The target is the phosphohistidine phosphatase SixA from Actinomycetaceae.

Target sequence: MSQCTLILVRHSDPEYFALSDHSRPLTDLGLRRAHELGIKLQAEVGDIELGVSSTAVRAWQTFDEIAKNLPMRTTYKDRSIYDAGAESLIETINSLPGESALIVGHQPTIGHVGYLIGDDSAKADLGTGVGKATALIIQSEGSFADFRPGANLPVRIVTVPRML

Starting nanobody, numbered sequentially rather than by an antibody scheme: QVQLQESGGGLVQAGGSLRLSCTTSGRIFDRYTISWFRQAPGEEREFVGAILLIINRTDYADSVKGRFTISRDNAKNTFYLQMNSLKTEDTAVYYCAALPNGLMYEAEEYDYWGQGTQVTVSS

Computed backbone of the complex, before any changes:
């Protein structure tokens, strides 16, 4: 049977100063880490059907760098992700079509969702949060409706060290 | 191009219900988001809710969540805003708008707008 793959990404390293929080872009290091994350993700999961990013500049810049090496069939920006709490992001995930999706978002929500959905090992790994330029890969034998609190799914963590 | 026309506005008593329609002409592709905004006198246009057609998901402003529901009727090229438990602060001109390839809360991001329909909620 088909496997449903969810990839949750915390955006890469942003500048500290900008006109607004929403407009804060990635640093040069942030761009390079996001690019490398895309390379790692392509090797882990192959092509993605659906890609979505928060509208924050740092998030969709991370998304754009990932997309250079990780083909995604359909892509869009979703302003609701910028402000999402864990419950609302889970609702968004549960409504997704298809069998594979990548979402670029923010802490603490990315880590909290992974914690709620993850098995005991994942909860231990994610209890202290999720670093920048880090992806959580979660797979189910069913559909996106399966990614719920208490699902107890394994979570693979892929990150790009700052010291490349 | 996308053309939008709202209808269904009117006067309603607080606590009442009203359903607005947004009829589209021209082709609405599945990559569009159809959003409802409202504008009270002297205020900026405020996001009310949206349906993201690409994933068939609705989203609502906190002030209306649980009271307003967005739906579509593909056969009629029509989107609905069902407004329940109306309050006097819901009084505004309501607009539908369209944006390809994503959801934005900011009215200035939208290029396609209807003419608006007045909703007045009396106490």
């Amino acid at each position: 049977m088909s496997q449903c793959t969810l990839i949750l990404v915390r955006h890469s390293d942003p500048e500290y100063f900008a006109l607004s929080d929403h407009s804060r872009p990635l640093t040069d290091l942030g761009l390079r880490r996001a690019h490398e994350l895309g390379i790692k993700l392509q090797a882990e999961v192959g092509d993605i059907e659906l890609g979505v990013s928060s509208t924050a500049v740092r998030a969709w810049q991370t998304f754009d760098e990932i997309a250079k090496n990780l083909p995604m069939r359909t892509t869009y920006k979703d302003r609701s992700i910028y402000d999402a709490g864990a419950e609302s992001l889970i609702e968004t995930i549960n409504s997704l079509p298809g069998e594979s999706a990548l979402i670029v978002g923010h802490q603490p929500t990315i880590g909290h969702v992974g914690y709620l959905i993850g098995d005991d090992s994942a909860k231990a790994d994610l209890g202290t949060g999720v670093g920048k330029a880090t992806a959580l890969i979660i797979q189910s034998e069913g559909s996106f409706a399966d990614f719920r609190p208490g699902a107890n799914l394994p979570v693979r963590i892929v990150t790009v060290p700052r010291m490349l | 191009q996308v053309q939008l026309q709202e209808s269904g506005g009117g006067l309603v008593q607080a606590g009442g219900s009203l359903r607005l329609s947004c009829t589209t002409s021209g082709r609405i592709f599945d990559r569009y988001t159809i959003s409802w905004f409202r504008q009270a006198p002297g205020e900026e246009r405020e996001f009310v809710g949206a349906i993201l057609l690409i994933i068939n998901r609705t989203d609502y402003a906190d002030s209306v969540k649980g009271r307003f529901t967005i739906s579509r009727d593909n056969a009629k090229n029509t989107f609905y805003l069902q407004m329940n438990s109306l309050k006097t602060e819901d009084t505004a001109v309501y607009y539908c708008a369209a944006l390809p390839n994503g959801l934005m809360y900011e009215a200035e991001e939208y290029d396609y707008w209807g003419q608006g329909t007045q909703v007045t909620v009396s106490s």

All structures and effects on binding are computed predictions, not measurements.

## Candidate 1

With binder Arg31 changed to Tyr, Ile54 to Val and Ile55 to Thr, the complex is predicted to be far less tight than with the starting nanobody, which remains the working design. Originally, Ile54 in CDR2 rests on target Thr74 and Tyr76, Ile55 lies against target Leu50, Tyr76, Leu96 and Pro97, and Arg31 in CDR1 grazes target Thr75. The variant cannot be placed reliably. Smaller or more polar side chains may cover this largely hydrophobic patch poorly.

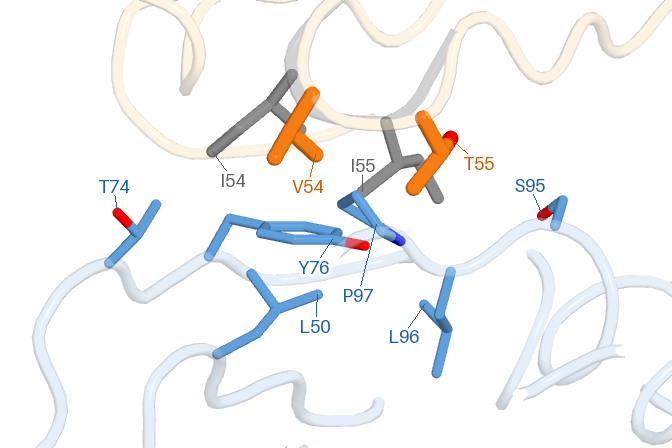
Ile55 to Thr and Ile54 to Val near target Leu50, Thr74, Tyr76 and Pro97, with old side chains gray, new ones orange and target residues blue. In every panel, a dashed line is a polar contact in that particular model; a bond that most other predictions lack is treated as absent in the text.

## Candidate 2

The binder with Leu52 to Val, Ile54 to Leu and Arg57 to Thr is a much weaker predicted hit than the working design. Among these CDR2 residues, Leu52 only brushes target Tyr76 and Asp78, whereas Arg57 forms a salt bridge with target Asp78, hydrogen-bonds to Ser80 and leans on Thr92. No dependable pose emerges. Threonine lacks arginine's charge and reach, a plausible cause, although the other changes may contribute.

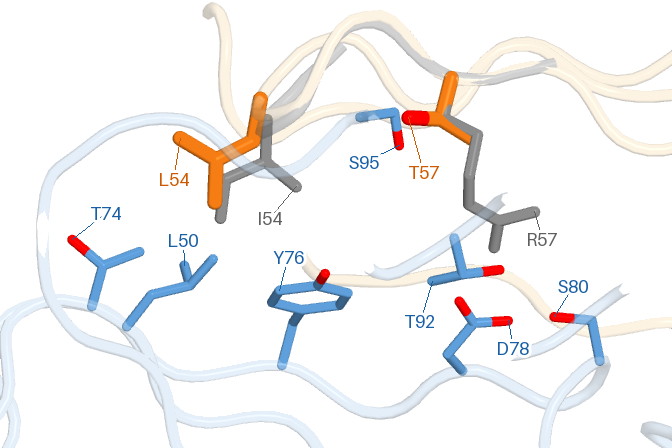
Ile54 to Leu and Arg57 to Thr, overlaid on the earlier pose, near target Tyr76, Asp78 and Ser80.

## Candidate 3

Against SixA, the variant with Arg31 to His and Leu103 to Lys is predicted to be a worse binder than the working design. In CDR3, Leu103 makes backbone hydrogen bonds with the backbone of target Lys77 and Arg79. Lysine could in principle keep these, but its charge may be unwelcome beside two basic residues. The variant's position is too uncertain to confirm this.

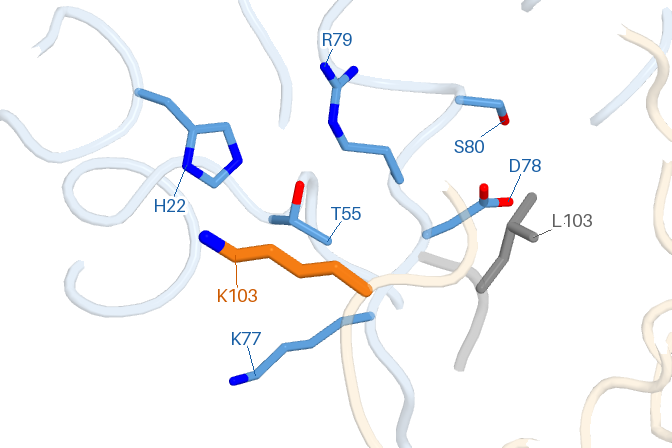
Leu103 to Lys, overlaid on the earlier pose, near target Lys77, Asp78 and Arg79.

## Candidate 4

Tyr32 to Val, Ile55 to Val, Leu103 to Ile and Glu106 to Arg, versus the working design: far weaker predicted binding. Binder Glu106 forms a salt bridge with target Arg79, so reversing its charge could turn attraction into repulsion. Tyr32 has no stable target contact, while the other two changes affect hydrophobic packing and the backbone-paired part of CDR3. With no reliable pose and several changes together, the cause stays open.

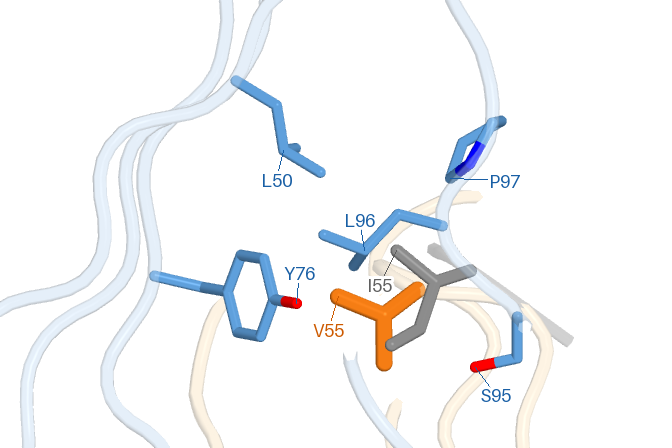
Ile55 to Val, overlaid on the earlier pose, near target Leu50, Tyr76, Leu96 and Pro97.

## Candidate 5

The complex of the target with the Gly102 to Glu and Tyr105 to Ser variant is modelled as much less tight than that of the working design. Binder Gly102 lightly touches target Tyr76 and Lys77, and Tyr105 lies against target Arg79 and Ser80. The variant finds no convincing placement. Replacing a flexible glycine while removing an aromatic ring may disturb the fit of CDR3.

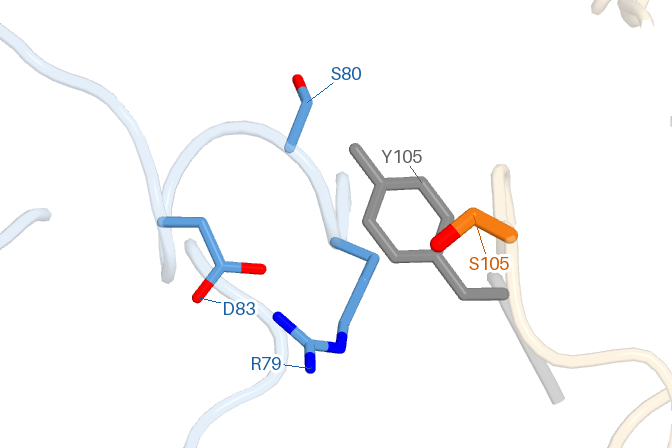
Tyr105 to Ser near target Arg79, Ser80 and Asp83.

## Candidate 6

The binder with Ile54 to Leu and Arg57 to Gln is computed to be a far weaker hit than the working design. Its pose is uncertain. Glutamine can hydrogen-bond but cannot replace the salt bridge to target Asp78, and leucine may fit target Thr74 and Tyr76 less well than isoleucine. Candidate 2 also changes both positions, so their effects cannot be separated.

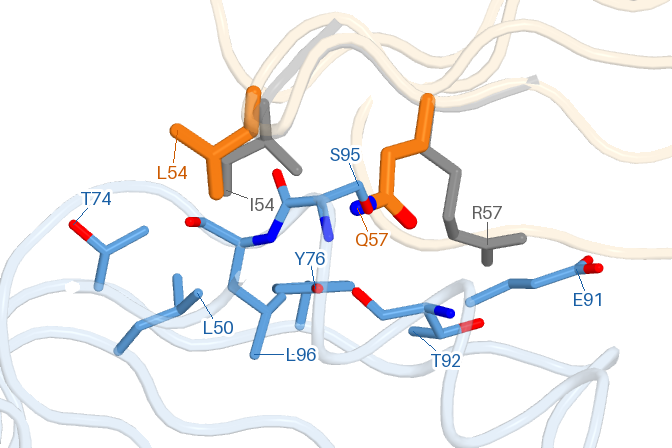
Arg57 to Gln and Ile54 to Leu, overlaid on the earlier pose, near target Thr74, Tyr76 and Thr92.

## Candidate 7

For this target, the Leu103 to Tyr and Glu106 to Tyr variant is expected to be a much worse binder than the working design. Tyrosine at binder position 106 cannot form the salt bridge to target Arg79, and two new rings may crowd CDR3 where it pairs with the target backbone. Neither idea can be checked without a trustworthy pose.

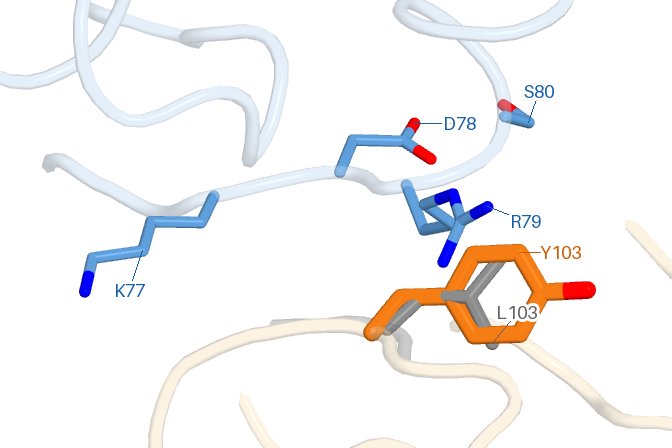
Leu103 to Tyr near target Lys77, Asp78, Arg79 and Ser80.

## Candidate 8

Ile55 to Val, Leu103 to Phe and Tyr105 to Thr, versus the working design: stronger predicted binding. All three are carried forward. Binder Val55 keeps target Tyr76 and Pro97 but gives up Leu50 and Leu96. Phe103 preserves the backbone bonds to target Lys77 and Arg79, while Thr105 merely grazes target Arg79. These leaner contacts do not explain the gain.

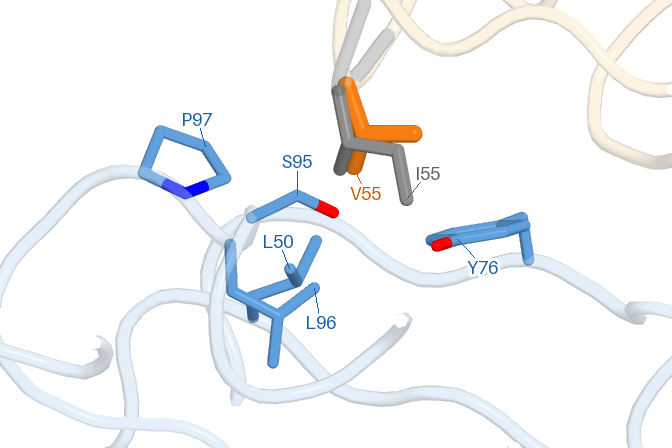
Ile55 to Val near target Leu50, Tyr76, Leu96 and Pro97.

## Candidate 9

With binder Val55 changed to Thr and Phe103 to Leu, the complex is predicted to hold far less tightly than with the working design. No reliable pose is found. Threonine resembles valine in shape but would bring a hydroxyl against target Tyr76 and Pro97. As in candidate 1, that polarity may be costly, though losing Phe103 could matter too.

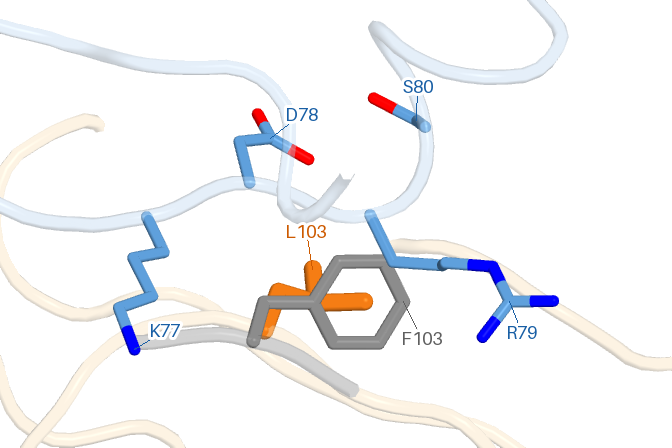
Phe103 to Leu near target Lys77, Asp78, Arg79 and Ser80.

## Candidate 10

The binder with Gly102 to Leu and Met104 to Asp is a stronger predicted hit than the working design, and replaces it. Binder Leu102 now rests on target Lys77. Where Met104 lay against target Thr55, Asp104 instead contacts target Arg79 and forms a salt bridge with it. Binder Asn101 and Phe103 also settle against target Tyr76 and Asp78, respectively. Both charge pairing and closer packing could contribute.

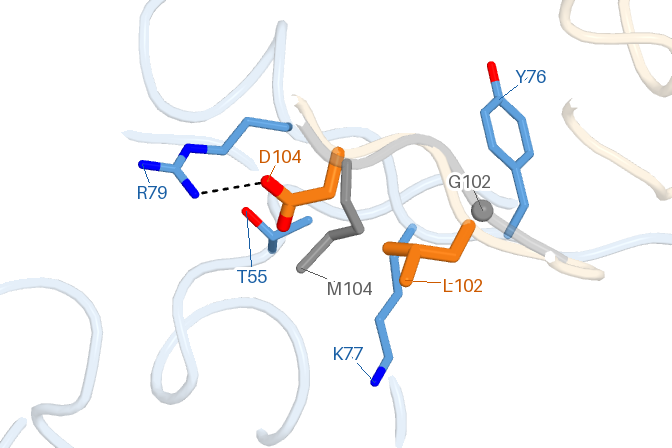
Met104 to Asp and Gly102 to Leu near target Thr55, Tyr76, Lys77 and Arg79.

## Candidate 11

Against SixA, the Pro100 to Leu and Glu108 to Arg variant is predicted to be about as good a binder as the working design, and is not adopted. Neither CDR3 position touches the target steadily, before or after. Binder Asn101 loses its packing against target Tyr76, and Glu106 its salt bridge to target Arg79, suggesting that these contacts are dispensable here.

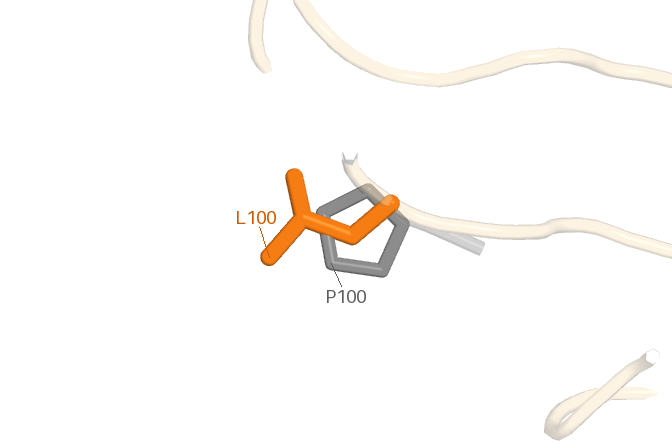
Pro100 to Leu, with no target residue near enough to show.

## Candidate 12

Leu102 to Gly and Glu108 to Arg, versus the working design: stronger computed binding. Both changes are kept. The restored Gly102 only brushes target Tyr76 and Lys77, and Arg108 makes no stable contact. Binder Asn101 and Phe103 lose their packing against target Tyr76 and Asp78. The contacts do not account for the improvement, but Leu102 appears unnecessary in this setting.

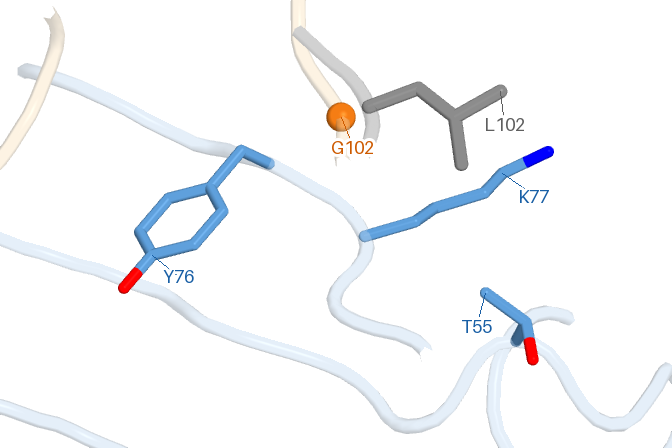
Leu102 to Gly near target Thr55, Tyr76 and Lys77.

## Candidate 13

The complex of the target with the Asn101 to Asp and Asp104 to Asn variant is modelled as far less tight than that of the working design. Binder position 101 loses its backbone hydrogen bond to target Lys77. Position 104 loses its salt bridge and now just skims target Thr55 and Arg79. Net charge is unchanged and sizes are similar, so the location of the negative charge probably matters.

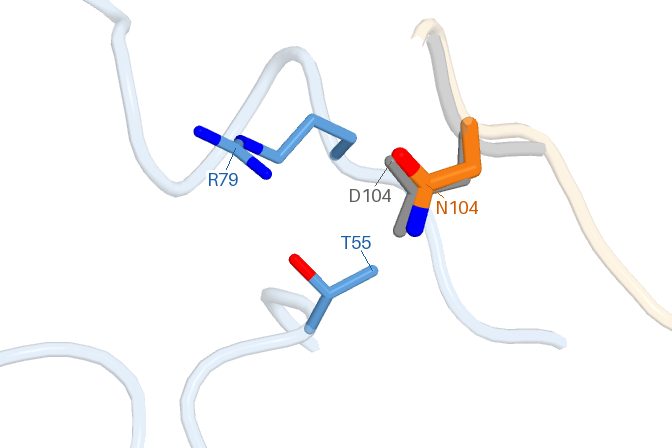
Asp104 to Asn near target Thr55 and Arg79.

## Candidate 14

The binder with Phe103 to Leu and Asp104 to Met is a much weaker predicted hit than the working design. Binder Leu103 retains the backbone bonds, while Met104 lies against target Thr55 and Lys77 instead of pairing with Arg79. The lost salt bridge is a likely cause, although the phenyl ring disappears with it.

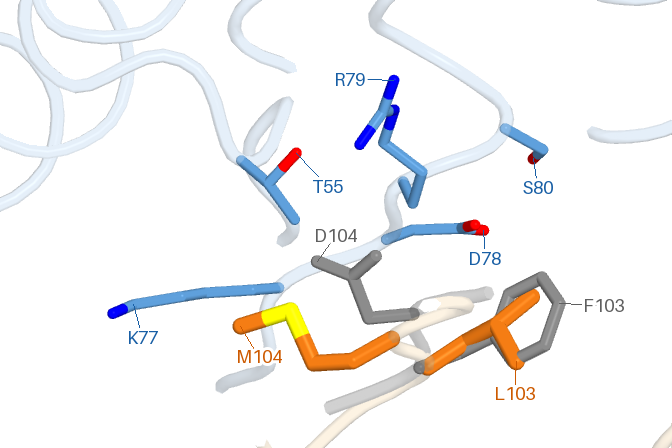
Phe103 to Leu and Asp104 to Met near target Thr55, Lys77 and Arg79.

## Candidate 15

For this target, the variant with Asn101 to Asp, Phe103 to Ile, Asp104 to Gly and Thr105 to Tyr is expected to be a far worse binder than the working design. The replaced residues supply the backbone bonds to target Lys77 and Arg79 and a salt bridge to the latter. The variant has no credible placement, perhaps because so much of this segment changes at once.

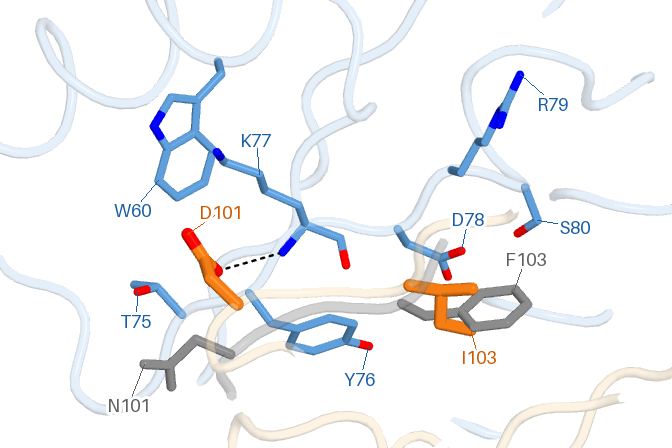
Phe103 to Ile and Asn101 to Asp near target Tyr76, Lys77, Asp78 and Arg79.

## Candidate 16

Phe29 to Asn, Asp30 to Arg, Pro100 to Leu and Asp111 to Glu, versus the working design: stronger predicted binding. All four are carried forward. None of these CDR1 and CDR3 positions contacts the target steadily in either design, but binder Phe103 gains packing against target Arg79. An indirect effect on loop shape is possible, and no single change can be credited.

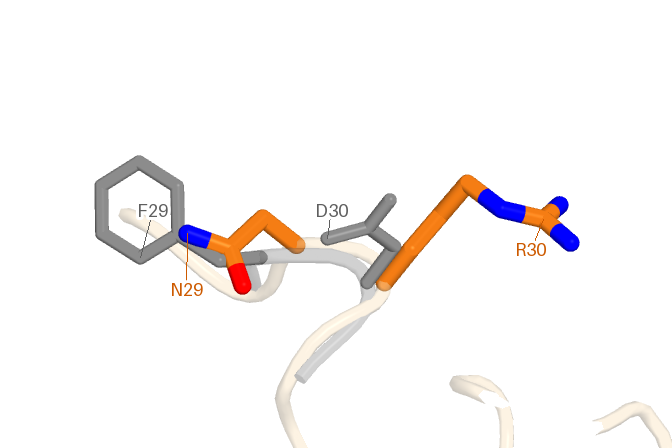
Phe29 to Asn and Asp30 to Arg, with no target residue near enough to show.

## Candidate 17

With binder Arg57 and Asn101 both changed to Tyr, the complex is predicted to be much less tight than with the working design. The pose is unresolved. Tyrosine cannot reproduce the salt bridge from Arg57 to target Asp78, and a bulky ring at binder position 101 might hinder backbone pairing with target Lys77.

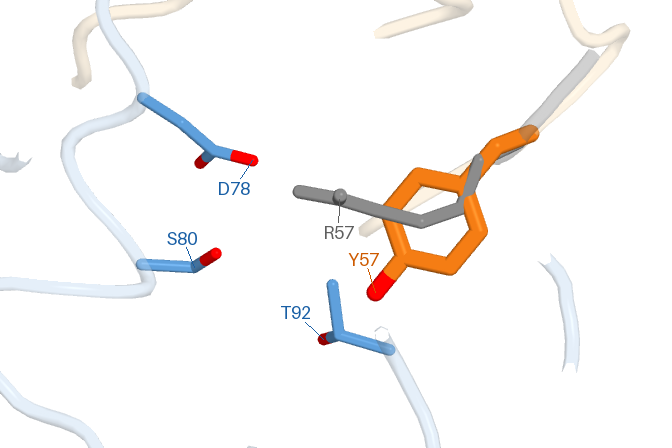
Arg57 to Tyr, overlaid on the earlier pose, near target Asp78, Ser80 and Thr92.

## Candidate 18

The binder with Phe103 to Leu, Asp104 to Met and Arg108 to Gln is a weaker predicted hit than the working design. Binder Leu103 keeps the backbone bonds but not the packing against target Arg79, Met104 trades the salt bridge for contact with target Thr55, and Gln108 makes no steady contact. Binder Thr105 gains packing against target Arg79, while binder Asp59 approaches the like-charged target Asp78. As in candidate 14, poorer charge pairing may explain the loss.

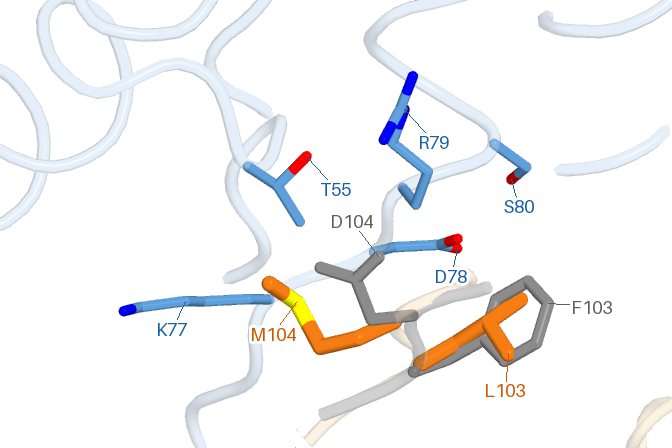
Phe103 to Leu and Asp104 to Met near target Thr55, Asp78 and Arg79.

## Final design

Candidate 16 is the best overall, with far stronger predicted binding than the starting nanobody and a confidently modelled interface. It carries Phe29 to Asn, Asp30 to Arg, Ile55 to Val, Pro100 to Leu, Leu103 to Phe, Met104 to Asp, Tyr105 to Thr, Glu108 to Arg and Asp111 to Glu.

Final sequence: QVQLQESGGGLVQAGGSLRLSCTTSGRINRRYTISWFRQAPGEEREFVGAILLIVNRTDYADSVKGRFTISRDNAKNTFYLQMNSLKTEDTAVYYCAALLNGFDTEAREYEYWGQGTQVTVSS

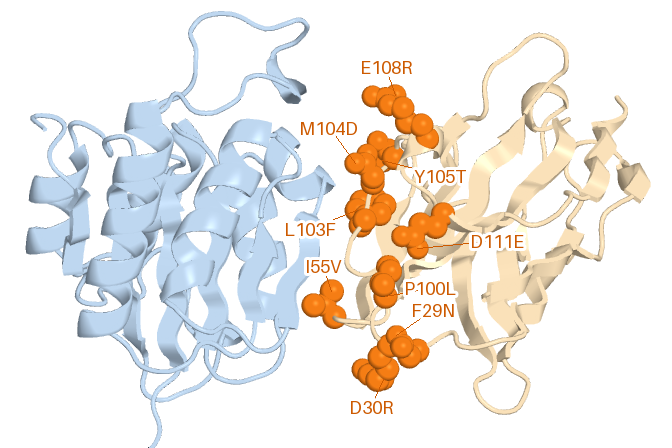
The final complex, with the target pale blue, the binder pale orange and side chains that differ from the start as orange spheres.

## What the predictions favor

In CDR2, the predictions favor branched hydrophobic residues, Ile54 and Val55, over target Thr74, Tyr76 and Pro97, and a long, positive Arg57 reaching target Asp78 and Ser80. In CDR3, they favor Asn101 and Phe103 pairing with the target backbone at Lys77 and Arg79, and an acidic Asp104 engaging target Arg79. Small residues suffice at binder positions 102 and 105.

They disfavor polar threonine at binder position 55, neutral replacements for Arg57 or Asp104, aspartate or tyrosine at 101, and exchanging Phe103 for an aliphatic residue. Every candidate combines several changes, so each of these preferences is an inference.